# Shaping a minibinder for a ketosteroid isomerase-related protein

A tryptophan on a β-strand marks the binding site on the target, a ketosteroid isomerase-related protein from Sphingobacterium. Aromatic and aliphatic side chains share the site with several lysines, an aspartate and a glutamate.

Target sequence: MKIIAPQDCDNAPKRRIIRDLNIAFAKGDVKALADQFHQDIEWEMVGDKTISGFEAVVDYLEKIKSSKADALELKQILSHGKYAAASGILSFKTEKIAFHDFYEFSSAGSSKIKKISSMAISI

The starting binder, 63 residues long: SEDEILTPEEVEELMAMLRALAKRHAGATMIFLRSLAEEVGENPRPTRREAREILERVRSVLQ

Structure prediction before any mutation:
Amino acid sequence: MKIIAPQDCDNAPKRRIIRDLNIAFAKGDVKALADQFHQDIEWEMVGDKTISGFEAVVDYLEKIKSSKADALELKQILSHGKYAAASGILSFKTEKIAFHDFYEFSSAGSSKIKKISSMAISI
Amino acid sequence: SEDEILTPEEVEELMAMLRALAKRHAGATMIFLRSLAEEVGENPRPTRREAREILERVRSVLQ
Repeated sequence: MKIIAPQDCDNAPKRRIIRDLNIAFAKGDVKALADQFHQDIEWEMVGDKTISGFEAVVDYLEKIKSSKADALELKQILSHGKYAAASGILSFKTEKIAFHDFYEFSSAGSSKIKKISSMAISI
Repeated sequence: SEDEILTPEEVEELMAMLRALAKRHAGATMIFLRSLAEEVGENPRPTRREAREILERVRSVLQ
């Protein structure tokens, strides 16, 4: 898998966490994803459903996990206070998916993600 | 039998069904369904057992 990400993510703790989270998702590494989750995590797939609670989110990730992507390109990763956002493209051999995600940490000083709101489209 | 290879038409039908489901879903669910369609299309010898296992996984995710 080819991985492209902004090279300066390590200069901000939340930007590093979001970079590593998306890499873990693309690799199907549910343990690494779960290490960043608050117990009351809420995962919204905008236009579809919301999954609430640590165990429910982890169980869902175990069902959908994949390591088949050819590339992950993270274009922008931003953070401010307890909030963060990322944009990128996940590429398979014939499918490309653009995503724009928003994240809320449990506080400005926390490394635990309490909310994820994801929008993605096939391109 | 479960070891029989899907015909090209059956492969296309399964891929089309997965892509149609993906259009009705969003976020990581949509990603999952599209990645399964790609996996089906890249399998040189897809068996009926493999197709059934894919459909069971889809049901589990969408329930």

All structures and outcomes described here are computed predictions, not laboratory measurements.

The binder's helix 2 lies across the target's Phe25, Trp43, Phe92 and Ile97. The loop before it meets target Asp48, and helix 3 rests against the target helix carrying Tyr60, Lys63 and Ile64. Each candidate is made by mutating the reference, the best binder so far, and is then compared with it.

## The face of helix 2

The first candidate carries F32N, and predicted binding is much weaker. The binder's Phe32 rests against target Ile64. Asparagine still reaches that residue, but a small polar amide is probably a poor substitute for a ring beside a hydrocarbon side chain. Elsewhere, binder Arg19 loses its salt bridge to target Glu95, and binder Arg57 its hydrogen bonds to the target backbone.

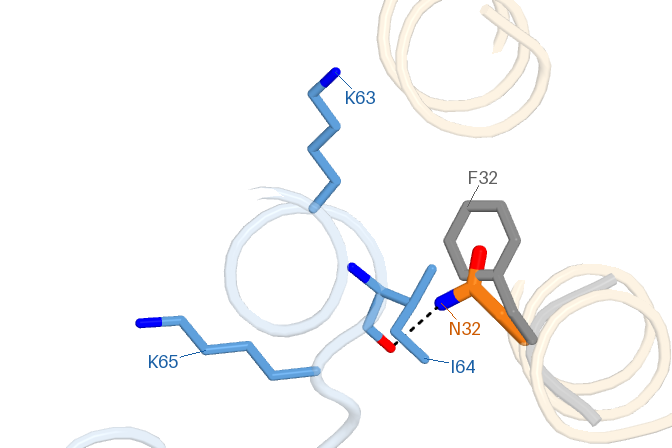
F32N beside target Lys63, Ile64 and Lys65, with the old side chain in gray, the new one in orange and target residues in blue. Here and below, any dashes link polar atoms that lie close in one sampled model; the discussion ignores those that don't recur across predictions.

With R34M, the predicted effect is negative. Binder Arg34 lies against target Glu95 and Ser122 and forms a salt bridge with the glutamate. Methionine touches Glu95 and Ile97 but has no charge to offer, and the salt bridge from binder Arg19 disappears too. Leaving Glu95 without these partners may be the cost, although that does not show that position 34 itself needs a charge.

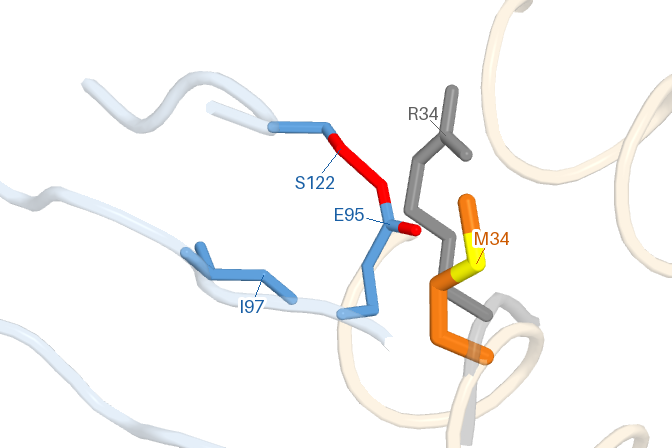
R34M with target Glu95, Ile97 and Ser122.

T29V is predicted to be harmful. Binder Thr29 hydrogen-bonds to target Tyr60. Valine has nearly the same shape, with a methyl in place of the hydroxyl, and simply leans on target Asp48 and Tyr60. New hydrogen bonds elsewhere do not compensate, which suggests that this spot prefers a polar group.

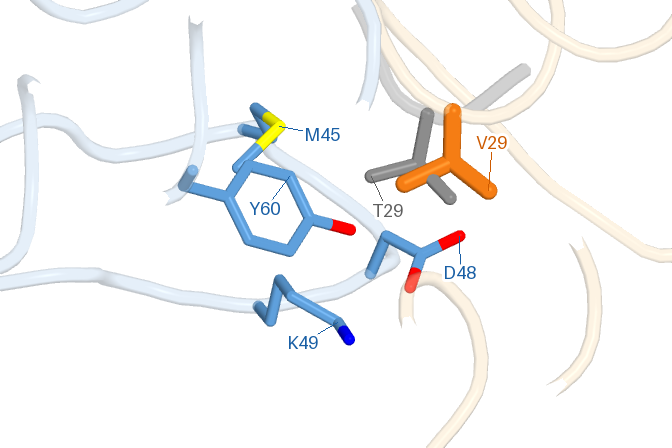
T29V among target Met45, Asp48, Lys49 and Tyr60.

## The end of helix 3

The V61Y candidate is predicted to bind far more weakly. Binder Val61 nestles against target Tyr60, Lys63 and Ile64, and its backbone hydrogen-bonds to target Lys49. With tyrosine, the complex cannot be modelled reliably, so there are no new contacts to interpret. The ring may be too large for the space that valine fills.

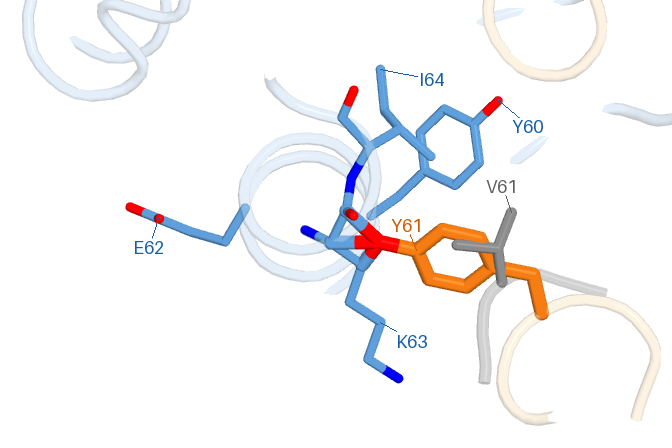
V61Y near target Tyr60, Glu62, Lys63 and Ile64.

For S60E, predicted binding is stronger. Binder Ser60 hydrogen-bonds to target Lys63, whereas glutamate only grazes that lysine, so direct contacts do not explain the gain. Longer-range attraction between the new negative charge and this lysine-rich region is one possibility. This candidate becomes the reference.

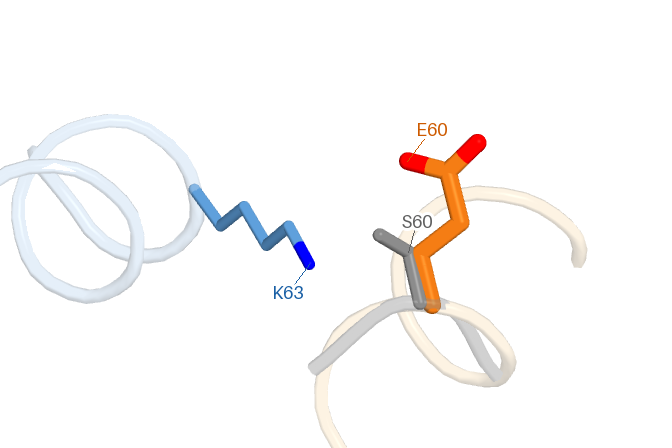
S60E next to target Lys63.

## The loop and the first turn of helix 2

T29N leaves predicted binding essentially unchanged, and threonine stays. Asparagine preserves the hydrogen bond to target Tyr60, also bonds to target Asp48 and touches target Met45. Set beside the valine result, this suggests that a side-chain hydrogen bond to Tyr60 is what position 29 needs, with further contacts adding little.

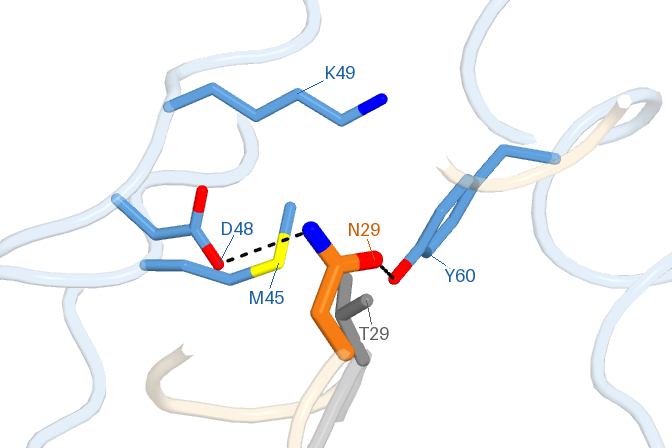
T29N among target Met45, Asp48, Lys49 and Tyr60.

H25K is predicted to be harmless but brings no gain, so it is not kept. Binder His25 lies against target Asp48 and hydrogen-bonds to it, while lysine forms a salt bridge there. Either kind of polar partner appears to satisfy the aspartate.

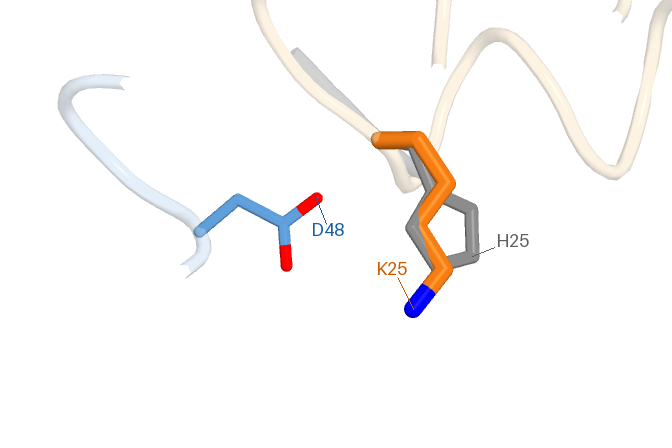
H25K facing target Asp48.

The next candidate combines A26N and A28P, and it is predicted to bind more tightly. Binder Ala26 touches target Gly47 and bonds through its own backbone to target Asp48. Asparagine retains that bond, meets the target's Met45 and Met119, and hydrogen-bonds to the backbone of Val46 and Ala120. Binder Ala28 contacts target Phe25 and Trp43, and proline extends this patch to Met45 and Tyr60.

An amide suits exposed backbone groups, while proline fits well against aromatic rings and in the first turn of a helix. Either mutation or both could be responsible, and both enter the reference.

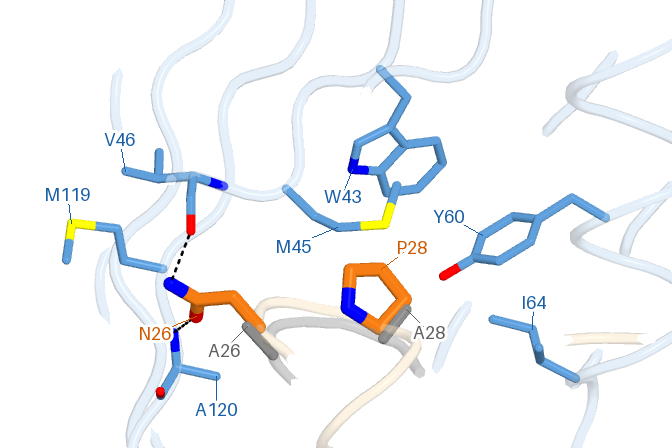
A26N and A28P with target Trp43, Met45, Val46, Tyr60, Ile64, Met119 and Ala120.

## The hydrophobic patch and the surrounding rim

When I31F and R57D are made together, predicted binding is sharply reduced. Binder Ile31 sits against target Phe25 and Ile97. Phenylalanine additionally reaches the target's Ser67, Ala69, Leu90 and Phe92, but binder Arg34 and Glu38 lose some contact with target Thr94 and Glu95. Meanwhile, aspartate gives up the hydrogen bonds from binder Arg57 to the backbone of target Lys63 and Lys65. The ring may displace helix 2, or the acid may be unwelcome near backbone carbonyls; this candidate cannot separate the two.

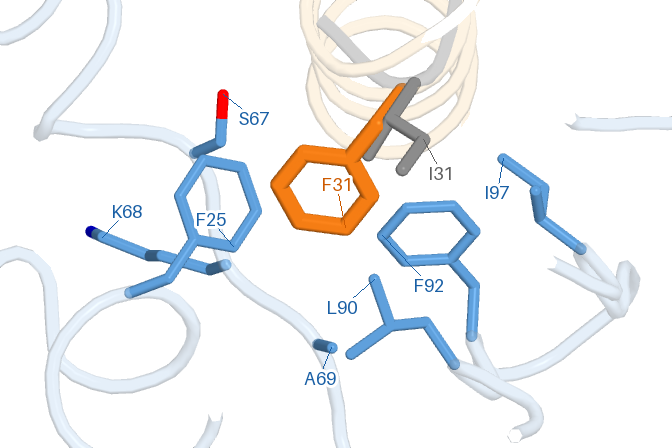
I31F surrounded by target Phe25, Ser67, Lys68, Ala69, Leu90, Phe92 and Ile97.

For R57A alone, the predicted effect is neutral, and arginine remains. Alanine also forfeits the bonds to target Lys63 and Lys65 and makes no lasting contact. Their loss alone therefore seems unlikely to explain the previous result, which leaves the phenylalanine, the added negative charge or their combination.

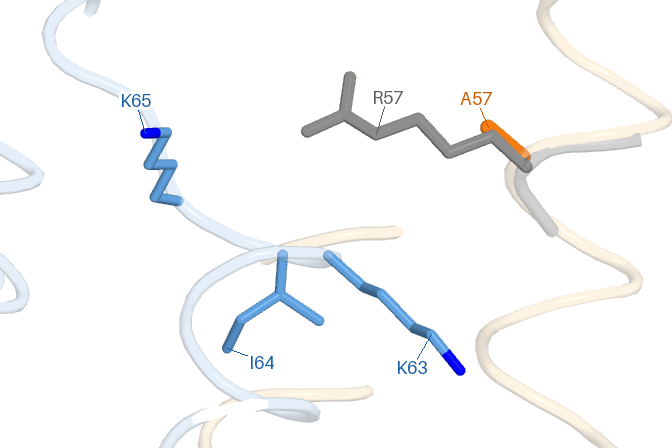
R57A near target Lys63, Ile64 and Lys65.

With L62N, predicted binding is about the same, and the reference stands. Binder Leu62 only brushes target Lys49, and asparagine finds no steady partner. Some contacts shift elsewhere, but this side chain near the binder's end appears to contribute little.

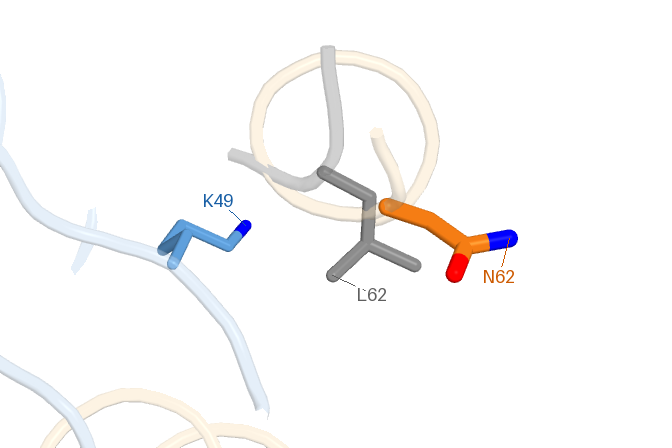
L62N beside target Lys49.

R24A has no appreciable predicted effect and is not carried forward. At the end of the binder's helix 1, arginine and alanine alike hardly reach target Asp48. The arginine has no salt bridge with it to lose, which probably explains the tolerance.

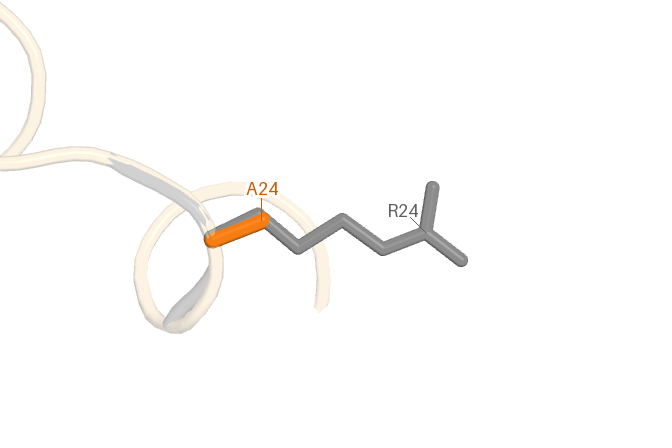
R24A on the binder, with no target residue close enough to be drawn.

Pairing R34L with E39A leaves predicted binding roughly unchanged, so neither is kept. In the current reference, binder Arg34 touches target Ile97, pairs with Glu95 and hydrogen-bonds to Ser122. Leucine stays against Glu95 and Ile97 without the polar bonds. At binder position 39, alanine removes only a glancing contact with target Lys68. The salt bridge from Arg34 thus seems dispensable in this setting.

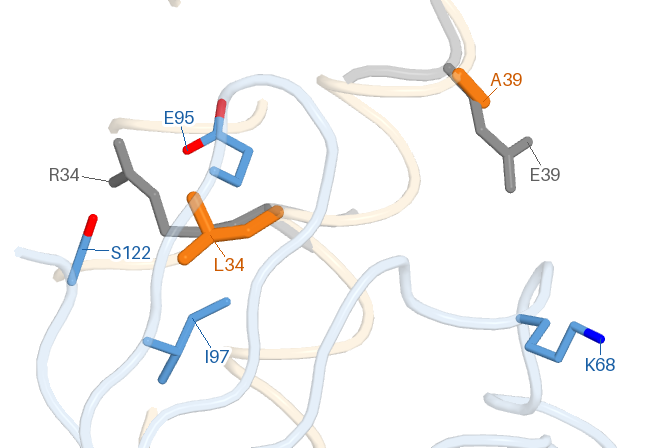
R34L and E39A with target Lys68, Glu95, Ile97 and Ser122.

## Along the target's strands

The predicted effect of G27W is strongly negative. Binder Gly27 lies just within reach of the target's Met45, Ser118, Met119 and Ala120. Tryptophan engages target Phe25, Leu90, Ile97 and Ala120, apparently good hydrophobic company. However, binder Asn26 loses its hold on target Met45 and Val46, and binder Arg19 its salt bridge to target Glu95. The loop probably relies on glycine's small size or backbone flexibility to settle into place.

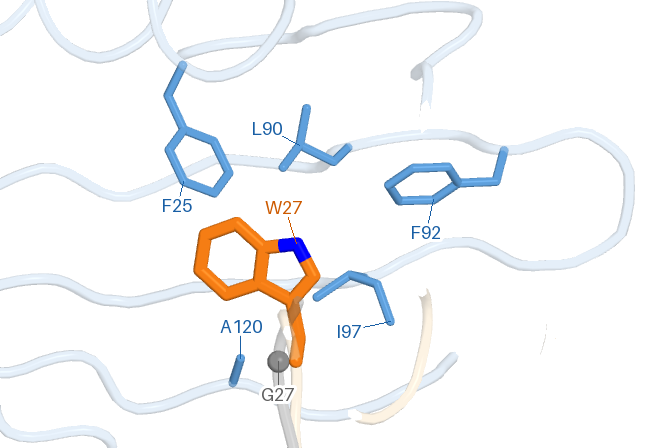
G27W with target Phe25, Leu90, Phe92, Ile97 and Ala120, the old binder laid onto the new pose.

R34V is predicted to be harmless, without displacing the reference. Valine drops arginine's polar bonds but touches target Phe92, Glu95 and Ile97. Why do valine and leucine pass where methionine does not? Both preserve the salt bridge from binder Arg19 to target Glu95, which may be the difference. They are also made on a later reference, so the comparison is indirect.

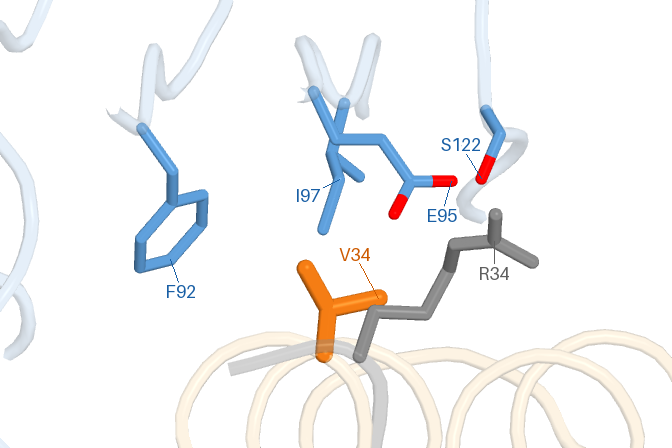
R34V among target Phe92, Glu95, Ile97 and Ser122.

After M30R, predicted binding is little changed, and methionine is retained. Binder Met30 lies across target Ile97, Ala120 and Ile121. Arginine keeps only the Ala120 contact but adds a hydrogen bond to that residue's backbone, which may offset the lost hydrophobic packing.

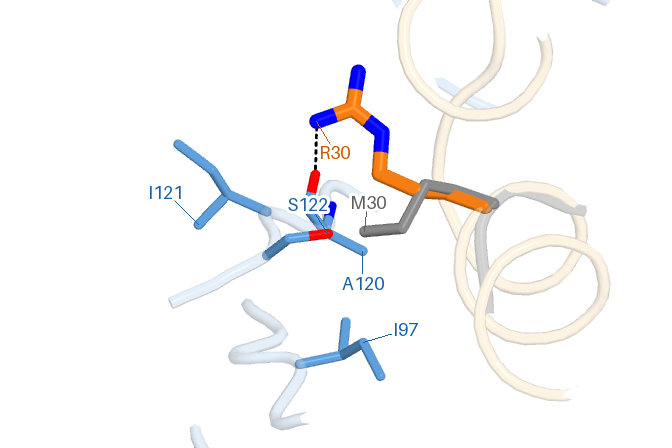
M30R over target Ile97, Ala120, Ile121 and Ser122.

E38S is predicted to be helpful. Binder Glu38 spreads over the target loop from Phe92 to Glu95 and hydrogen-bonds to it extensively, but it also holds a negative charge close to Glu95. Serine still touches Phe92 and bonds to the backbone of Lys93 and Thr94. Relief of charge repulsion plausibly outweighs the lost contacts, and the mutation joins the reference.

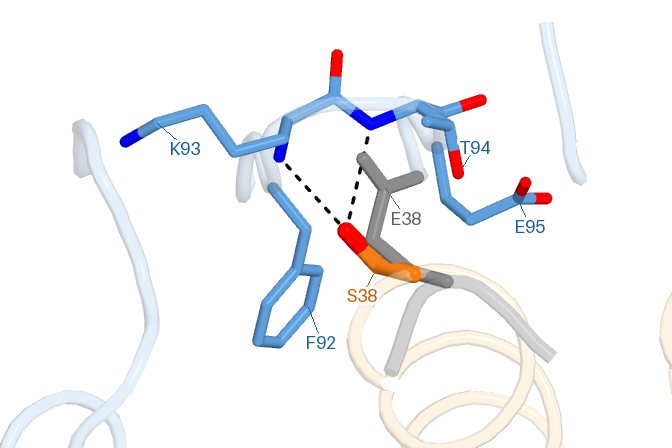
E38S against target Phe92, Lys93, Thr94 and Glu95.

## The whole interface

The best design overall carries A26N, A28P, E38S and S60E. It is predicted to bind much more tightly than the starting binder, and its interface is modelled with confidence.

Final sequence: SEDEILTPEEVEELMAMLRALAKRHNGPTMIFLRSLASEVGENPRPTRREAREILERVREVLQ

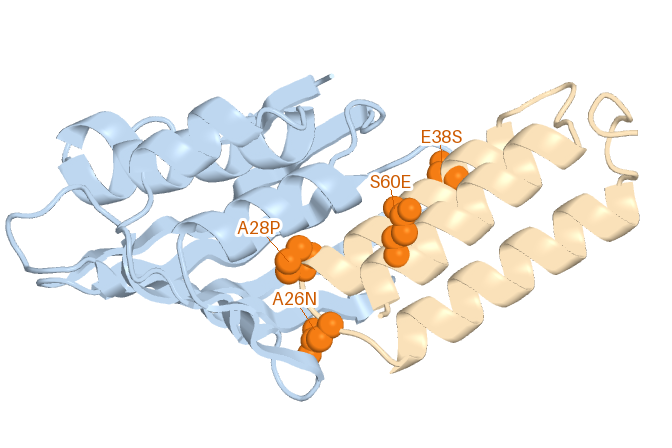
The final complex, with the target in pale blue, the binder in pale orange and the side chains that differ from the start as orange spheres.

The predictions favor a hydrophobic face on the binder: Pro28 against target Phe25 and Trp43, Ile31 against target Phe25, Phe92 and Ile97, and Phe32 and a compact Val61 against target Ile64. Around it, they favor short polar side chains. Binder Asn26, introduced together with Pro28, bonds to the target backbone, as does an uncharged Ser38, while position 29 supplies a hydrogen bond to target Tyr60. Glutamate is preferred to serine at binder position 60, near target Lys63.

Binder positions 24, 25, 30 and 62 tolerate the substitutions tried, and position 57 accepts alanine. Position 34 accepts branched hydrophobic residues, at least where binder Arg19 still pairs with target Glu95.

The predictions argue against large rings at binder positions 27 and 61, a small polar residue at 32, a nonpolar one at 29, methionine at 34 in the starting context, and I31F combined with R57D. They also disfavor an acid at binder position 38, where it sits close to the target's Glu95.